Student: What chemical problem does this site on the rhodanese domain-containing protein from Hyphomicrobiales pose for an antibody Fv?

The target: MNRRAFLLLAATCSLPRHAEAQTPLPSLSVRETHEAVKAGKLVLVDIRTSEEWADTGVPEGAIKLDMTGSAFEVRLAALKLDHPGKPIALICRTGNRTSTLQKKLAGRGWTNLIDVRGGLLGNPKDKGWLAEGLPVTTYP

The starting binder: VH: EVQLVQSGAEVKKPGASVKVSCKASGFTITDFRMHWVRQRPGQGLEWIGWIDAELGATMFDPKFQGKARITVDASISTAYLELSRLRSDDTAVYYCSRGLGRYWGQGTLVTVSS VL: AVVMTQTPLSLPVTLGQPASISCKSSQSLSSGSGNANLNWFQQRPGQSPKRLIYLASNRTSGVPDRFSGSGSGTDFTLKISRVEAEDLGVYYCWQYNFSSDTFGQGTKLEIK

Predicted structure:
Amino acid sequence: MNRRAFLLLAATCSLPRHAEAQTPLPSLSVRETHEAVKAGKLVLVDIRTSEEWADTGVPEGAIKLDMTGSAFEVRLAALKLDHPGKPIALICRTGNRTSTLQKKLAGRGWTNLIDVRGGLLGNPKDKGWLAEGLPVTTYP
Amino acid sequence: EVQLVQSGAEVKKPGASVKVSCKASGFTITDFRMHWVRQRPGQGLEWIGWIDAELGATMFDPKFQGKARITVDASISTAYLELSRLRSDDTAVYYCSRGLGRYWGQGTLVTVSS
Amino acid sequence: AVVMTQTPLSLPVTLGQPASISCKSSQSLSSGSGNANLNWFQQRPGQSPKRLIYLASNRTSGVPDRFSGSGSGTDFTLKISRVEAEDLGVYYCWQYNFSSDTFGQGTKLEIK
């Protein structure tokens, strides 16, 4: 986390230098994510369970990788190596699991991970993939 | 295997309350919205509401706002529908359903009669 | 609230012939570029509803291919290419805008 230069450039006042503002981690709306996937600019990973995939389908173009699997982090790391220079966007049901996962991995030095706001079903702040009418692939 | 098993039939008097249960197996109940649906005798399906236990959020059809309460006890994998101030026209079969409706409970008959 | 209107409410059929059921919504169920948030359900006599189609056109696993769904915006259709005796019952559309949901009134499929 590069925390010092960002905080010191606040133009409006002298804040305490200790004010540890959380650096915003990158996120995209579901529509922004869909457009980026279509353009080949990121790798989309659906981290939900197979029962959830069967319920709603899977976002079109997404790689299925269940985060409850014991090899999840190893396989996510392998995916980053297979797509050098591309961000990996993480999508779940509501955005909660992927927001939490992104923060955890960023704290452990992972970079270039994007949280997809709203997930499949949405939450009070962000519309989800299905509410925006975006395409899915059936599962199985 | 995925199953939704509902509590048994209930007979109630007008003005009473009822609480119907829906026990889930074969999946994690907090991974899905759980819906409740009513079907009055000889009539169609009426959506009552859903709960998203992960978000702690509910939504109801306006007809049921303030009359229905939906809860989940994740420790026993069970969703509940509570209806208050029952009337005779609340006599119906009540169904629970998971997510986008792939699985349904067997239904619970609630009879409200004086 | 979104109003769902099904037609017809009663559909007499001859076994082996096609059937078509319409569902119209008072508001668009899609952005016009993707999936529409509409499901079709079948309810056989004395049974719980069964999901046939989700997101307007996706057949649920194990549903026979004689069932198909189509449509977008406000107009949706469920088709049965050849009606079989086991298809008799009531069919419902259901919209889910991820806020308040609504069923259509139902269409009873019955022998002519």
């Amino acid at each position: 986390m590069n925390r010092r230069a960002f905080l010191l450039l606040a133009a409006t006042c002298s804040l305490p230098r200790h004010a540890e503002a959380q650096t915003p981690l990158p996120s995209l709306s579901v529509r922004e994510t869909h457009e980026a996937v279509k353009a080949g600019k990121l790798v989309l990973v659906d981290i939900r369970t197979s029962e959830e995939w069967a319920d709603t389908g899977v976002p079109e173009g997404a790689i299925k990788l269940d985060m409850t699997g014991s090899a999840f982090e190893v396989r996510l790391a392998a995916l980053k190596l297979d797509h050098p220079g591309k961000p990996i966007a993480l999508i779940c049901r509501t955005g909660n699991r992927t927001s939490t996962l992104q923060k955890k991995l960023a704290g452990r030095g992972w970079t270039n991970l994007i949280d997809v706001r709203g997930g499949l079903l949405g939450n009070p702040k962000d519309k989800g993939w299905l509410a925006e009418g975006l395409p899915v692939t059936t599962y199985p | 295997e995925v199953q939704l098993v509902q509590s048994g039939a209930e007979v109630k008097k007008p003005g009473a309350s009822v609480k119907v249960s829906c026990k889930a197996s074969g999946f994690t109940i907090t991974d899905f919205r759980m819906h409740w649906v009513r079907q009055r005798p000889g009539q169609g399906l009426e959506w009552i509401g859903w709960i998203d236990a992960e978000l702690g959020a509910t939504m109801f059809d306006p007809k049921f706002q303030g009359k229905a309460r939906i809860t989940v006890d994740a420790s026993i994998s069970t969703a509940y529908l509570e209806l208050s101030r029952l009337r005779s026209d609340d006599t119906a079969v009540y169904y629970c359903s998971r997510g986008l409706g792939r699985y349904w409970g067997q239904g619970t008959l609630v009879t409200v009669s004086s | 609230a979104v109003v769902m209107t099904q037609t017809p409410l009663s559909l007499p059929v001859t076994l082996g012939q096609p059937a078509s059921i319409s569902c119209k919504s008072s508001q668009s169920l899609s952005s016009g570029s993707g999936n529409a948030n509409l499901n079709w359900f079948q309810q056989r006599p004395g049974q719980s509803p069964k999901r046939l189609i989700y997101l307007a056109s996706n057949r649920t696993s194990g549903v026979p291919d004689r069932f198909s769904g189509s449509g977008s915006g406000t107009d949706f259709t469920l088709k049965i290419s050849r009606v079989e005796a086991e298809d008799l019952g009531v069919y419902y559309c259901w919209q889910y805008n991820f806020s308040s949901d609504t069923f259509g009134q139902g269409t009873k499929l019955e022998i002519k």

Tutor: It combines an acidic helix, a loop arginine and a hydrophobic patch, so a binder must accommodate both charges and cover nonpolar surface. All structures and binding outcomes here are computed, not measured.

H: and L: mark the binder's heavy and light chains, each numbered sequentially; target residues have no prefix. Initially, H:Asp52 and H:Glu54 form salt bridges with Arg93. At the acidic helix, H:Arg98 pairs with Glu51, while H:Asp31 sits near the like-charged Glu52. The light chain covers the patch around Leu130.

Student: Would L:Asn58 to Phe be a step backward?

Tutor: No, a predicted step forward, and this becomes the parent, the design that new trials build on. In CDR-L2, the asparagine touches Thr138; the ring also reaches Val136. That extra nonpolar contact probably outweighs the loss of L:Arg51's hydrogen bond to the Asp55 backbone.

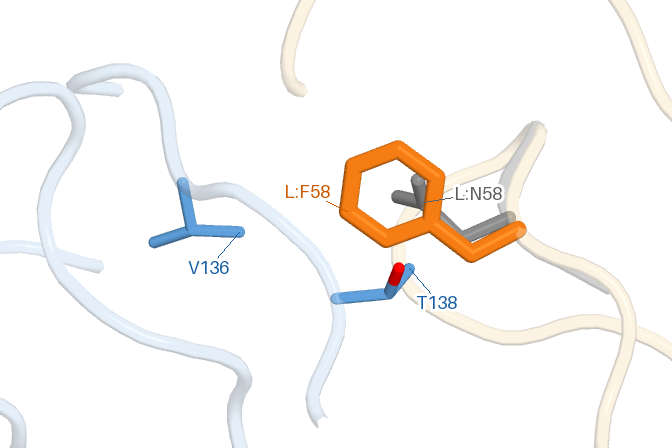
L:Asn58 to Phe beside Val136 and Thr138, with the old side chain gray, the new orange and target residues blue. Dashes in these pictures mark polar contacts in a single prediction; some don't hold up in repeat predictions, and the text doesn't count them.

Student: Could H:Asp31 to Glu, H:Leu55 to Lys, L:Ser33 to Thr and L:Asn35 to Asp cost some grip?

Tutor: Yes, the modelled grip loosens greatly, with no reliable placement. Charges arrive where H:Leu55 lies against Thr94 and Asn123 and where L:Asn35 hydrogen-bonds to the Leu134 backbone. Either may fit poorly, but neither is isolated.

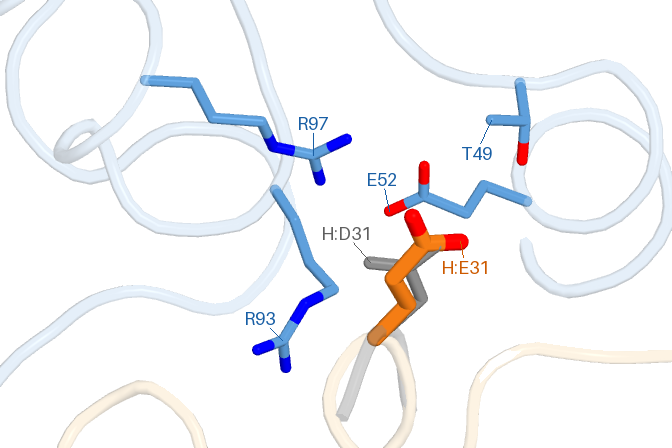
H:Asp31 to Glu near Glu52 and Arg93, overlaid on the parent's pose.

Student: What would you anticipate from H:Asp31 to Asn, H:Gly99 to Arg, L:Ser31 to Arg and L:Ser33 to Phe?

Tutor: A steep predicted decline, without a trustworthy pose. L:Ser31 hydrogen-bonds to the target's Arg31, which another arginine might repel. The other bulky replacements could crowd Asp55 and Gly133.

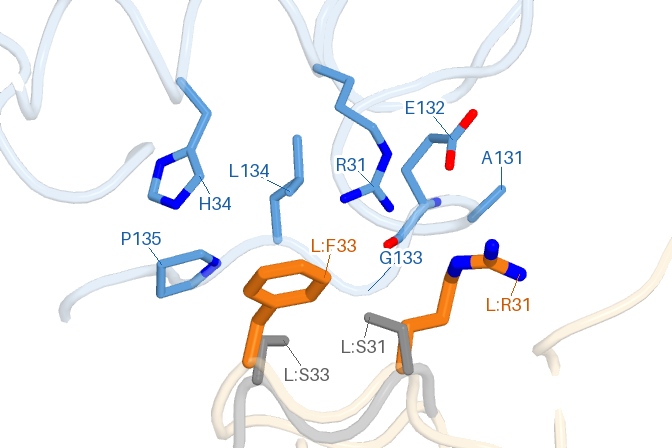
L:Ser31 to Arg and L:Ser33 to Phe near Arg31, Gly133 and Leu134.

Student: Predict the consequence of L:Ser31 to His and L:Ser33 to Pro for target engagement.

Tutor: Stronger engagement is expected, and both enter the parent. Histidine keeps a hydrogen bond with Arg31, now involving backbone, and proline rests against Leu134, which serine only grazes. Proline may also stiffen CDR-L1. The pair gains despite losing L:Asn35's bond to Leu134.

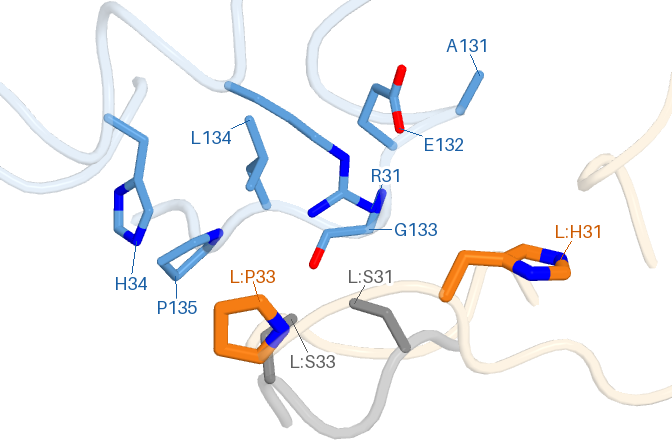
L:Ser31 to His and L:Ser33 to Pro near Arg31, Glu132 and Leu134.

Student: Do H:Asp31 to Ala, H:Leu55 to Met, H:Leu100 to Val and L:Asn37 to Tyr improve or worsen binding?

Tutor: They worsen predicted binding sharply, leaving the pose uncertain. Valine may fall short of H:Leu100's contacts with Asp55 and Thr56, and tyrosine may be too large where L:Asn37 meets Leu130.

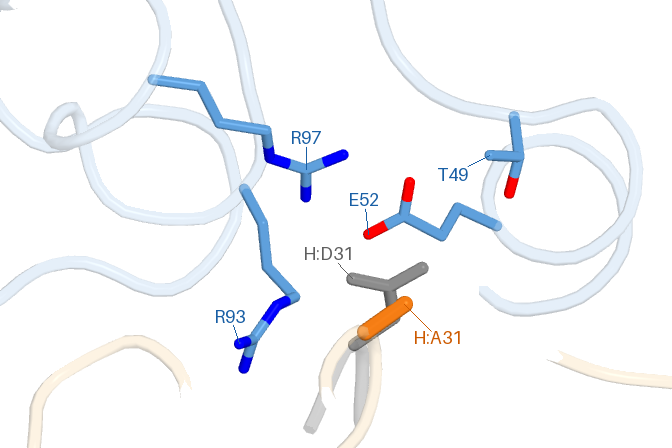
H:Asp31 to Ala near Glu52 and Arg93.

Student: Is the variant with H:Asp31 to Val, L:His31 to Trp, L:Tyr54 to Thr and L:Leu55 to Tyr an improvement?

Tutor: No, a large computed regression, with no dependable complex. Bigger rings might not fit where L:His31 meets Arg31 and L:Leu55 meets Leu130, though any of the four could be responsible.

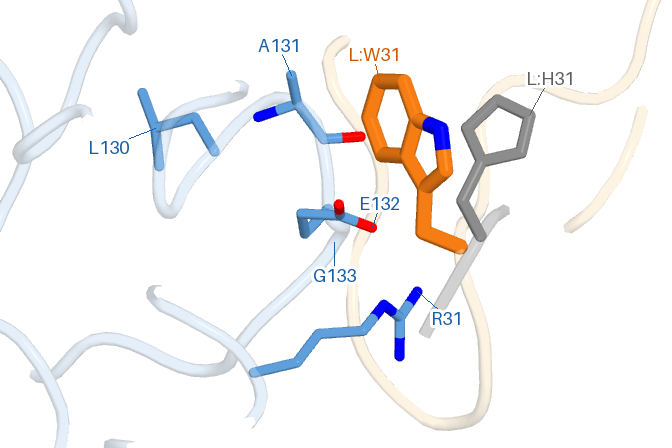
L:His31 to Trp near Arg31 and Glu132, overlaid on the parent's pose.

Student: Would H:Phe32 to Tyr, H:Glu54 to Arg, L:Gly32 to Ala and L:Tyr54 to Lys be a step backward?

Tutor: Yes, predicted binding worsens greatly, and the binder sits differently. H:Glu54's links to Arg93 and Thr94 vanish, and its replacement lies against Leu130, plausibly repelled by Arg93. New bonds from H:Tyr32 to Arg93 and L:Lys54 to Glu51 do not compensate.

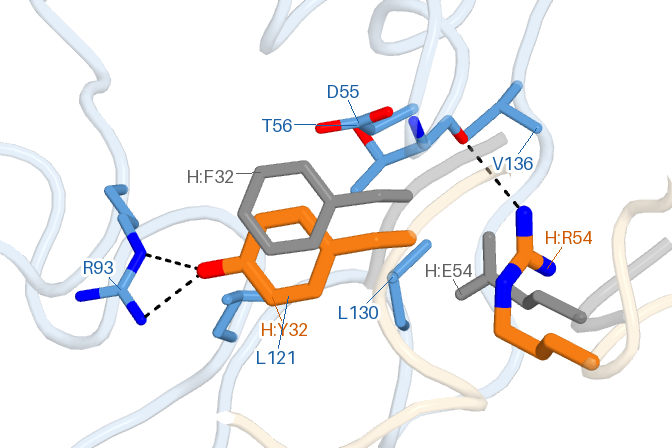
H:Phe32 to Tyr and H:Glu54 to Arg near Asp55, Arg93 and Leu130, with the parent overlaid on the variant's pose.

Student: Could H:Asp31 to Pro alone cost some grip?

Tutor: Yes, the computed grip loosens severely. The contacts don't readily explain it: packing against Glu52 goes, but the backbone hydrogen bond to Arg93 survives and contacts appear elsewhere. Perhaps proline strains CDR-H1.

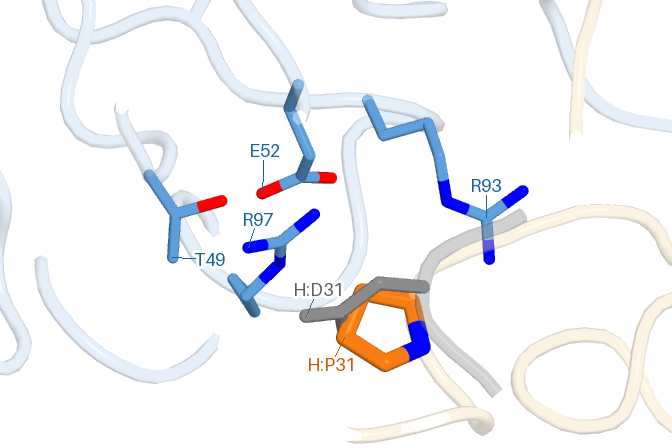
H:Asp31 to Pro near Glu52 and Arg93.

Student: What would you anticipate from H:Arg98 to Leu with L:Pro33 to Ala?

Tutor: A large predicted decline. Leucine gives up the Glu51 salt bridge and merely brushes Asp55, while alanine still touches Leu134. Packing by H:Leu100 on Asp55 and L:Asn37 on Leu130 also disappears as other contacts form, suggesting a wider disturbance.

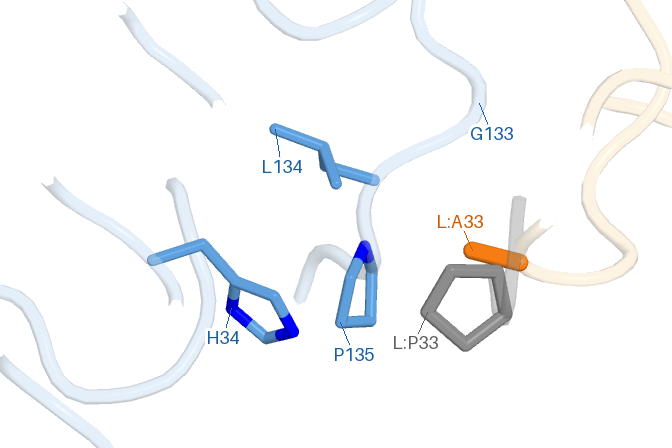
L:Pro33 to Ala near Gly133, Leu134 and Pro135.

Student: Predict engagement after H:Glu54 to Ser and H:Leu100 to Asn.

Tutor: It is expected to be far weaker, with no settled pose. Serine cannot form the Arg93 salt bridge, and asparagine offers Thr56 less nonpolar surface. Either loss could matter.

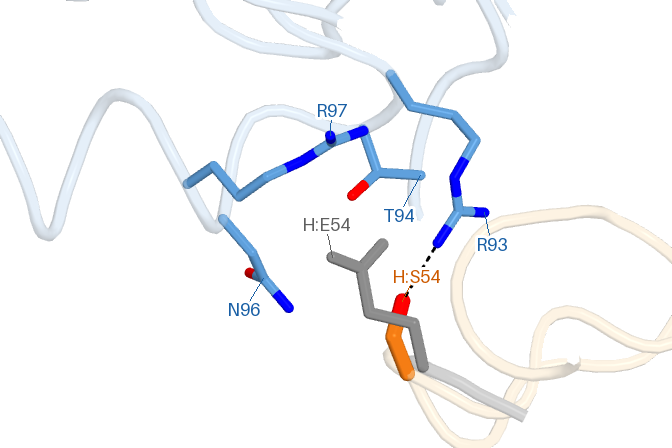
H:Glu54 to Ser near Arg93 and Thr94.

Student: Do H:Asp31 to Gln, H:Phe32 to Glu, H:Asp52 to Gln and H:Arg98 to Lys improve or worsen binding?

Tutor: They worsen it greatly in the prediction, which cannot place the binder reliably. H:Phe32 lies across Glu51, Glu52 and Asp55, where glutamate would likely be repelled, and Arg93 loses an acidic partner.

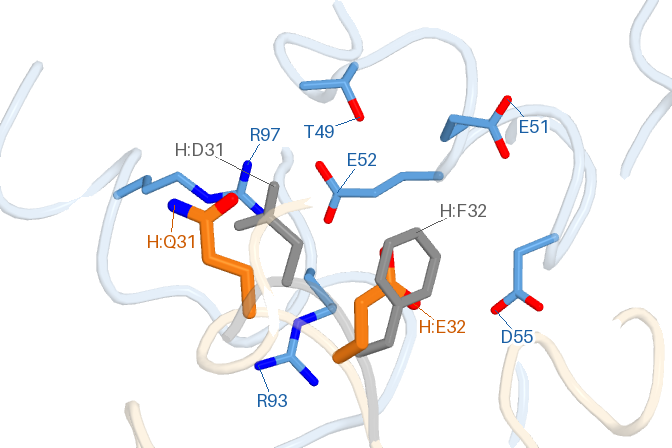
H:Asp31 to Gln and H:Phe32 to Glu near Glu51, Glu52 and Asp55, overlaid on the parent's pose.

Student: Is H:Asp31 to Gln with H:Asp52 to Met an improvement?

Tutor: No, a major predicted regression, again without a credible pose. Losing H:Asp52's salt bridge to Arg93 is a plausible cause, although this trial and the previous one also share H:Gln31.

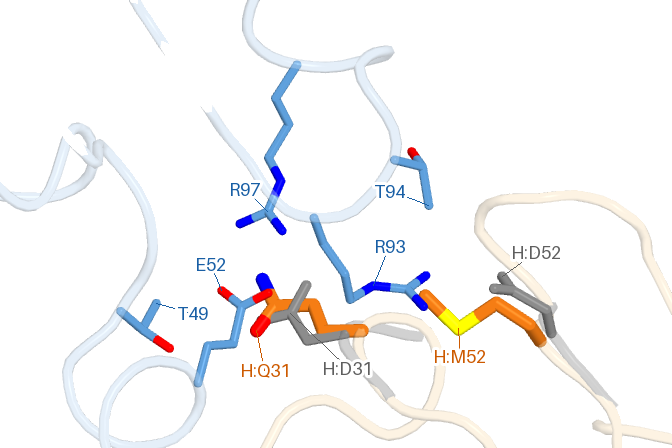
H:Asp31 to Gln and H:Asp52 to Met near Glu52, Arg93 and Thr94, overlaid on the parent's pose.

Student: Would H:Asp31 to Arg, H:Leu55 to Thr, H:Arg98 to Lys and L:Leu55 to Lys be a step backward?

Tutor: Yes, modelled binding worsens, though less drastically. H:Arg31 trades one like-charged neighbour, Glu52, for another, Arg97, and H:Thr55 keeps Thr94 but loses Asn123. Those changes may explain it, since H:Lys98 preserves the Glu51 bridge and L:Lys55 still touches Leu130.

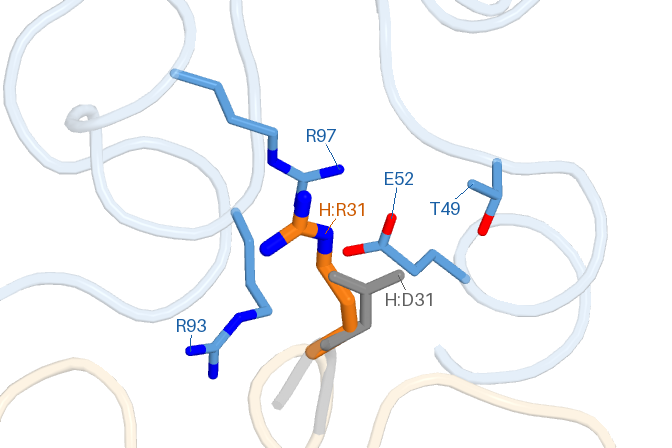
H:Asp31 to Arg near Glu52, Arg93 and Arg97.

Student: Could H:Asp31 to Asn, H:Ala57 to Leu, L:Asn37 to Gln and L:Asp101 to Ala cost some grip?

Tutor: No, the predicted grip tightens, and all four join the parent. H:Asn31 keeps its contacts with Glu52 and Arg93 while shedding the negative charge. H:Leu57 reaches Pro124, which alanine does not. L:Gln37 still touches Leu130 but loses the hydrogen bond, and L:Ala101, like the aspartate, makes no consistent contact.

Less repulsion and more packing may explain the gain, but no replacement earns sole credit. H:Arg98's bridge to Glu51 disappears, so it seems dispensable here.

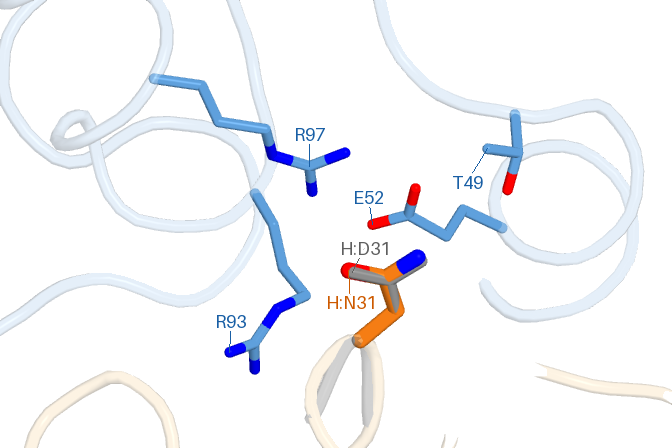
H:Asp31 to Asn near Glu52 and Arg93.

Student: What would you anticipate from H:Glu54 to Trp and H:Gly99 to His?

Tutor: A steep computed decline, with no convincing placement. Tryptophan removes the carboxylate that pairs with Arg93 beside Thr94, and histidine may crowd Asp55.

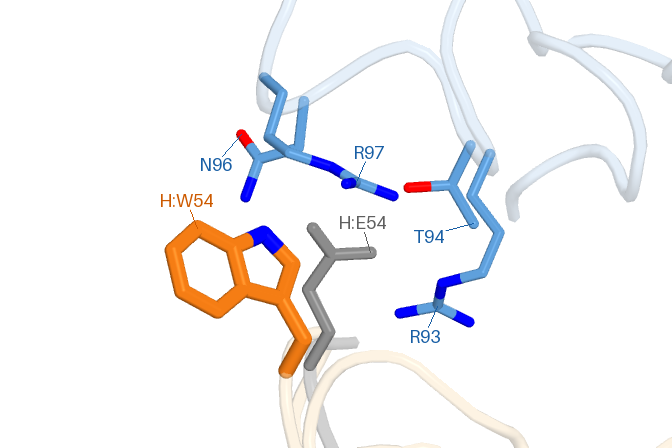
H:Glu54 to Trp near Arg93, Thr94 and Asn96.

Student: Which design is best overall?

Tutor: The current parent: VH: EVQLVQSGAEVKKPGASVKVSCKASGFTITNFRMHWVRQRPGQGLEWIGWIDAELGLTMFDPKFQGKARITVDASISTAYLELSRLRSDDTAVYYCSRGLGRYWGQGTLVTVSS VL: AVVMTQTPLSLPVTLGQPASISCKSSQSLSHGPGNAQLNWFQQRPGQSPKRLIYLASFRTSGVPDRFSGSGSGTDFTLKISRVEAEDLGVYYCWQYNFSSATFGQGTKLEIK

It carries H:Asn31, H:Leu57, L:His31, L:Pro33, L:Gln37, L:Phe58 and L:Ala101. Its interface is confidently modelled, and its predicted binding is far better than the starting design's.

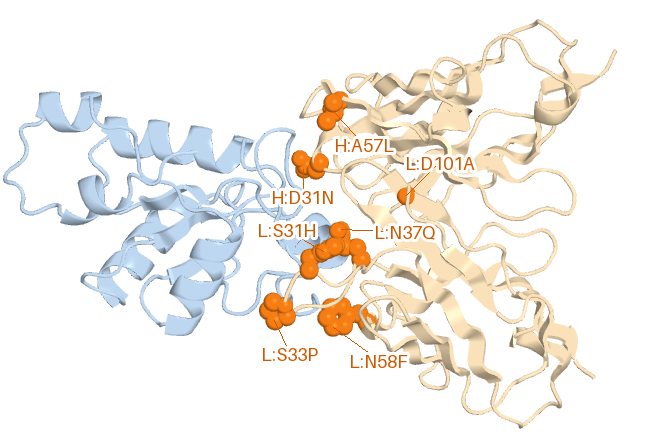
The final complex, with the target pale blue, the binder pale orange and replaced side chains as orange spheres.

Student: So what does this target want from a binder?

Tutor: The predictions favor acids at H:Asp52 and H:Glu54 around Arg93, with uncharged H:Asn31, aromatic H:Phe32 and nonpolar H:Leu100 along the acidic helix. They also favor nonpolar packing: L:Phe58 on Val136 and Thr138, the only gain isolated to one replacement, plus L:Leu55 on Leu130, L:Pro33 on Leu134 and H:Leu57 on Pro124.

They disfavor proline in place of H:Asp31. More tentatively, since these replacements come in groups, they argue against removing Arg93's acidic partners, placing like charges together, or adding bulk at H:Gly99.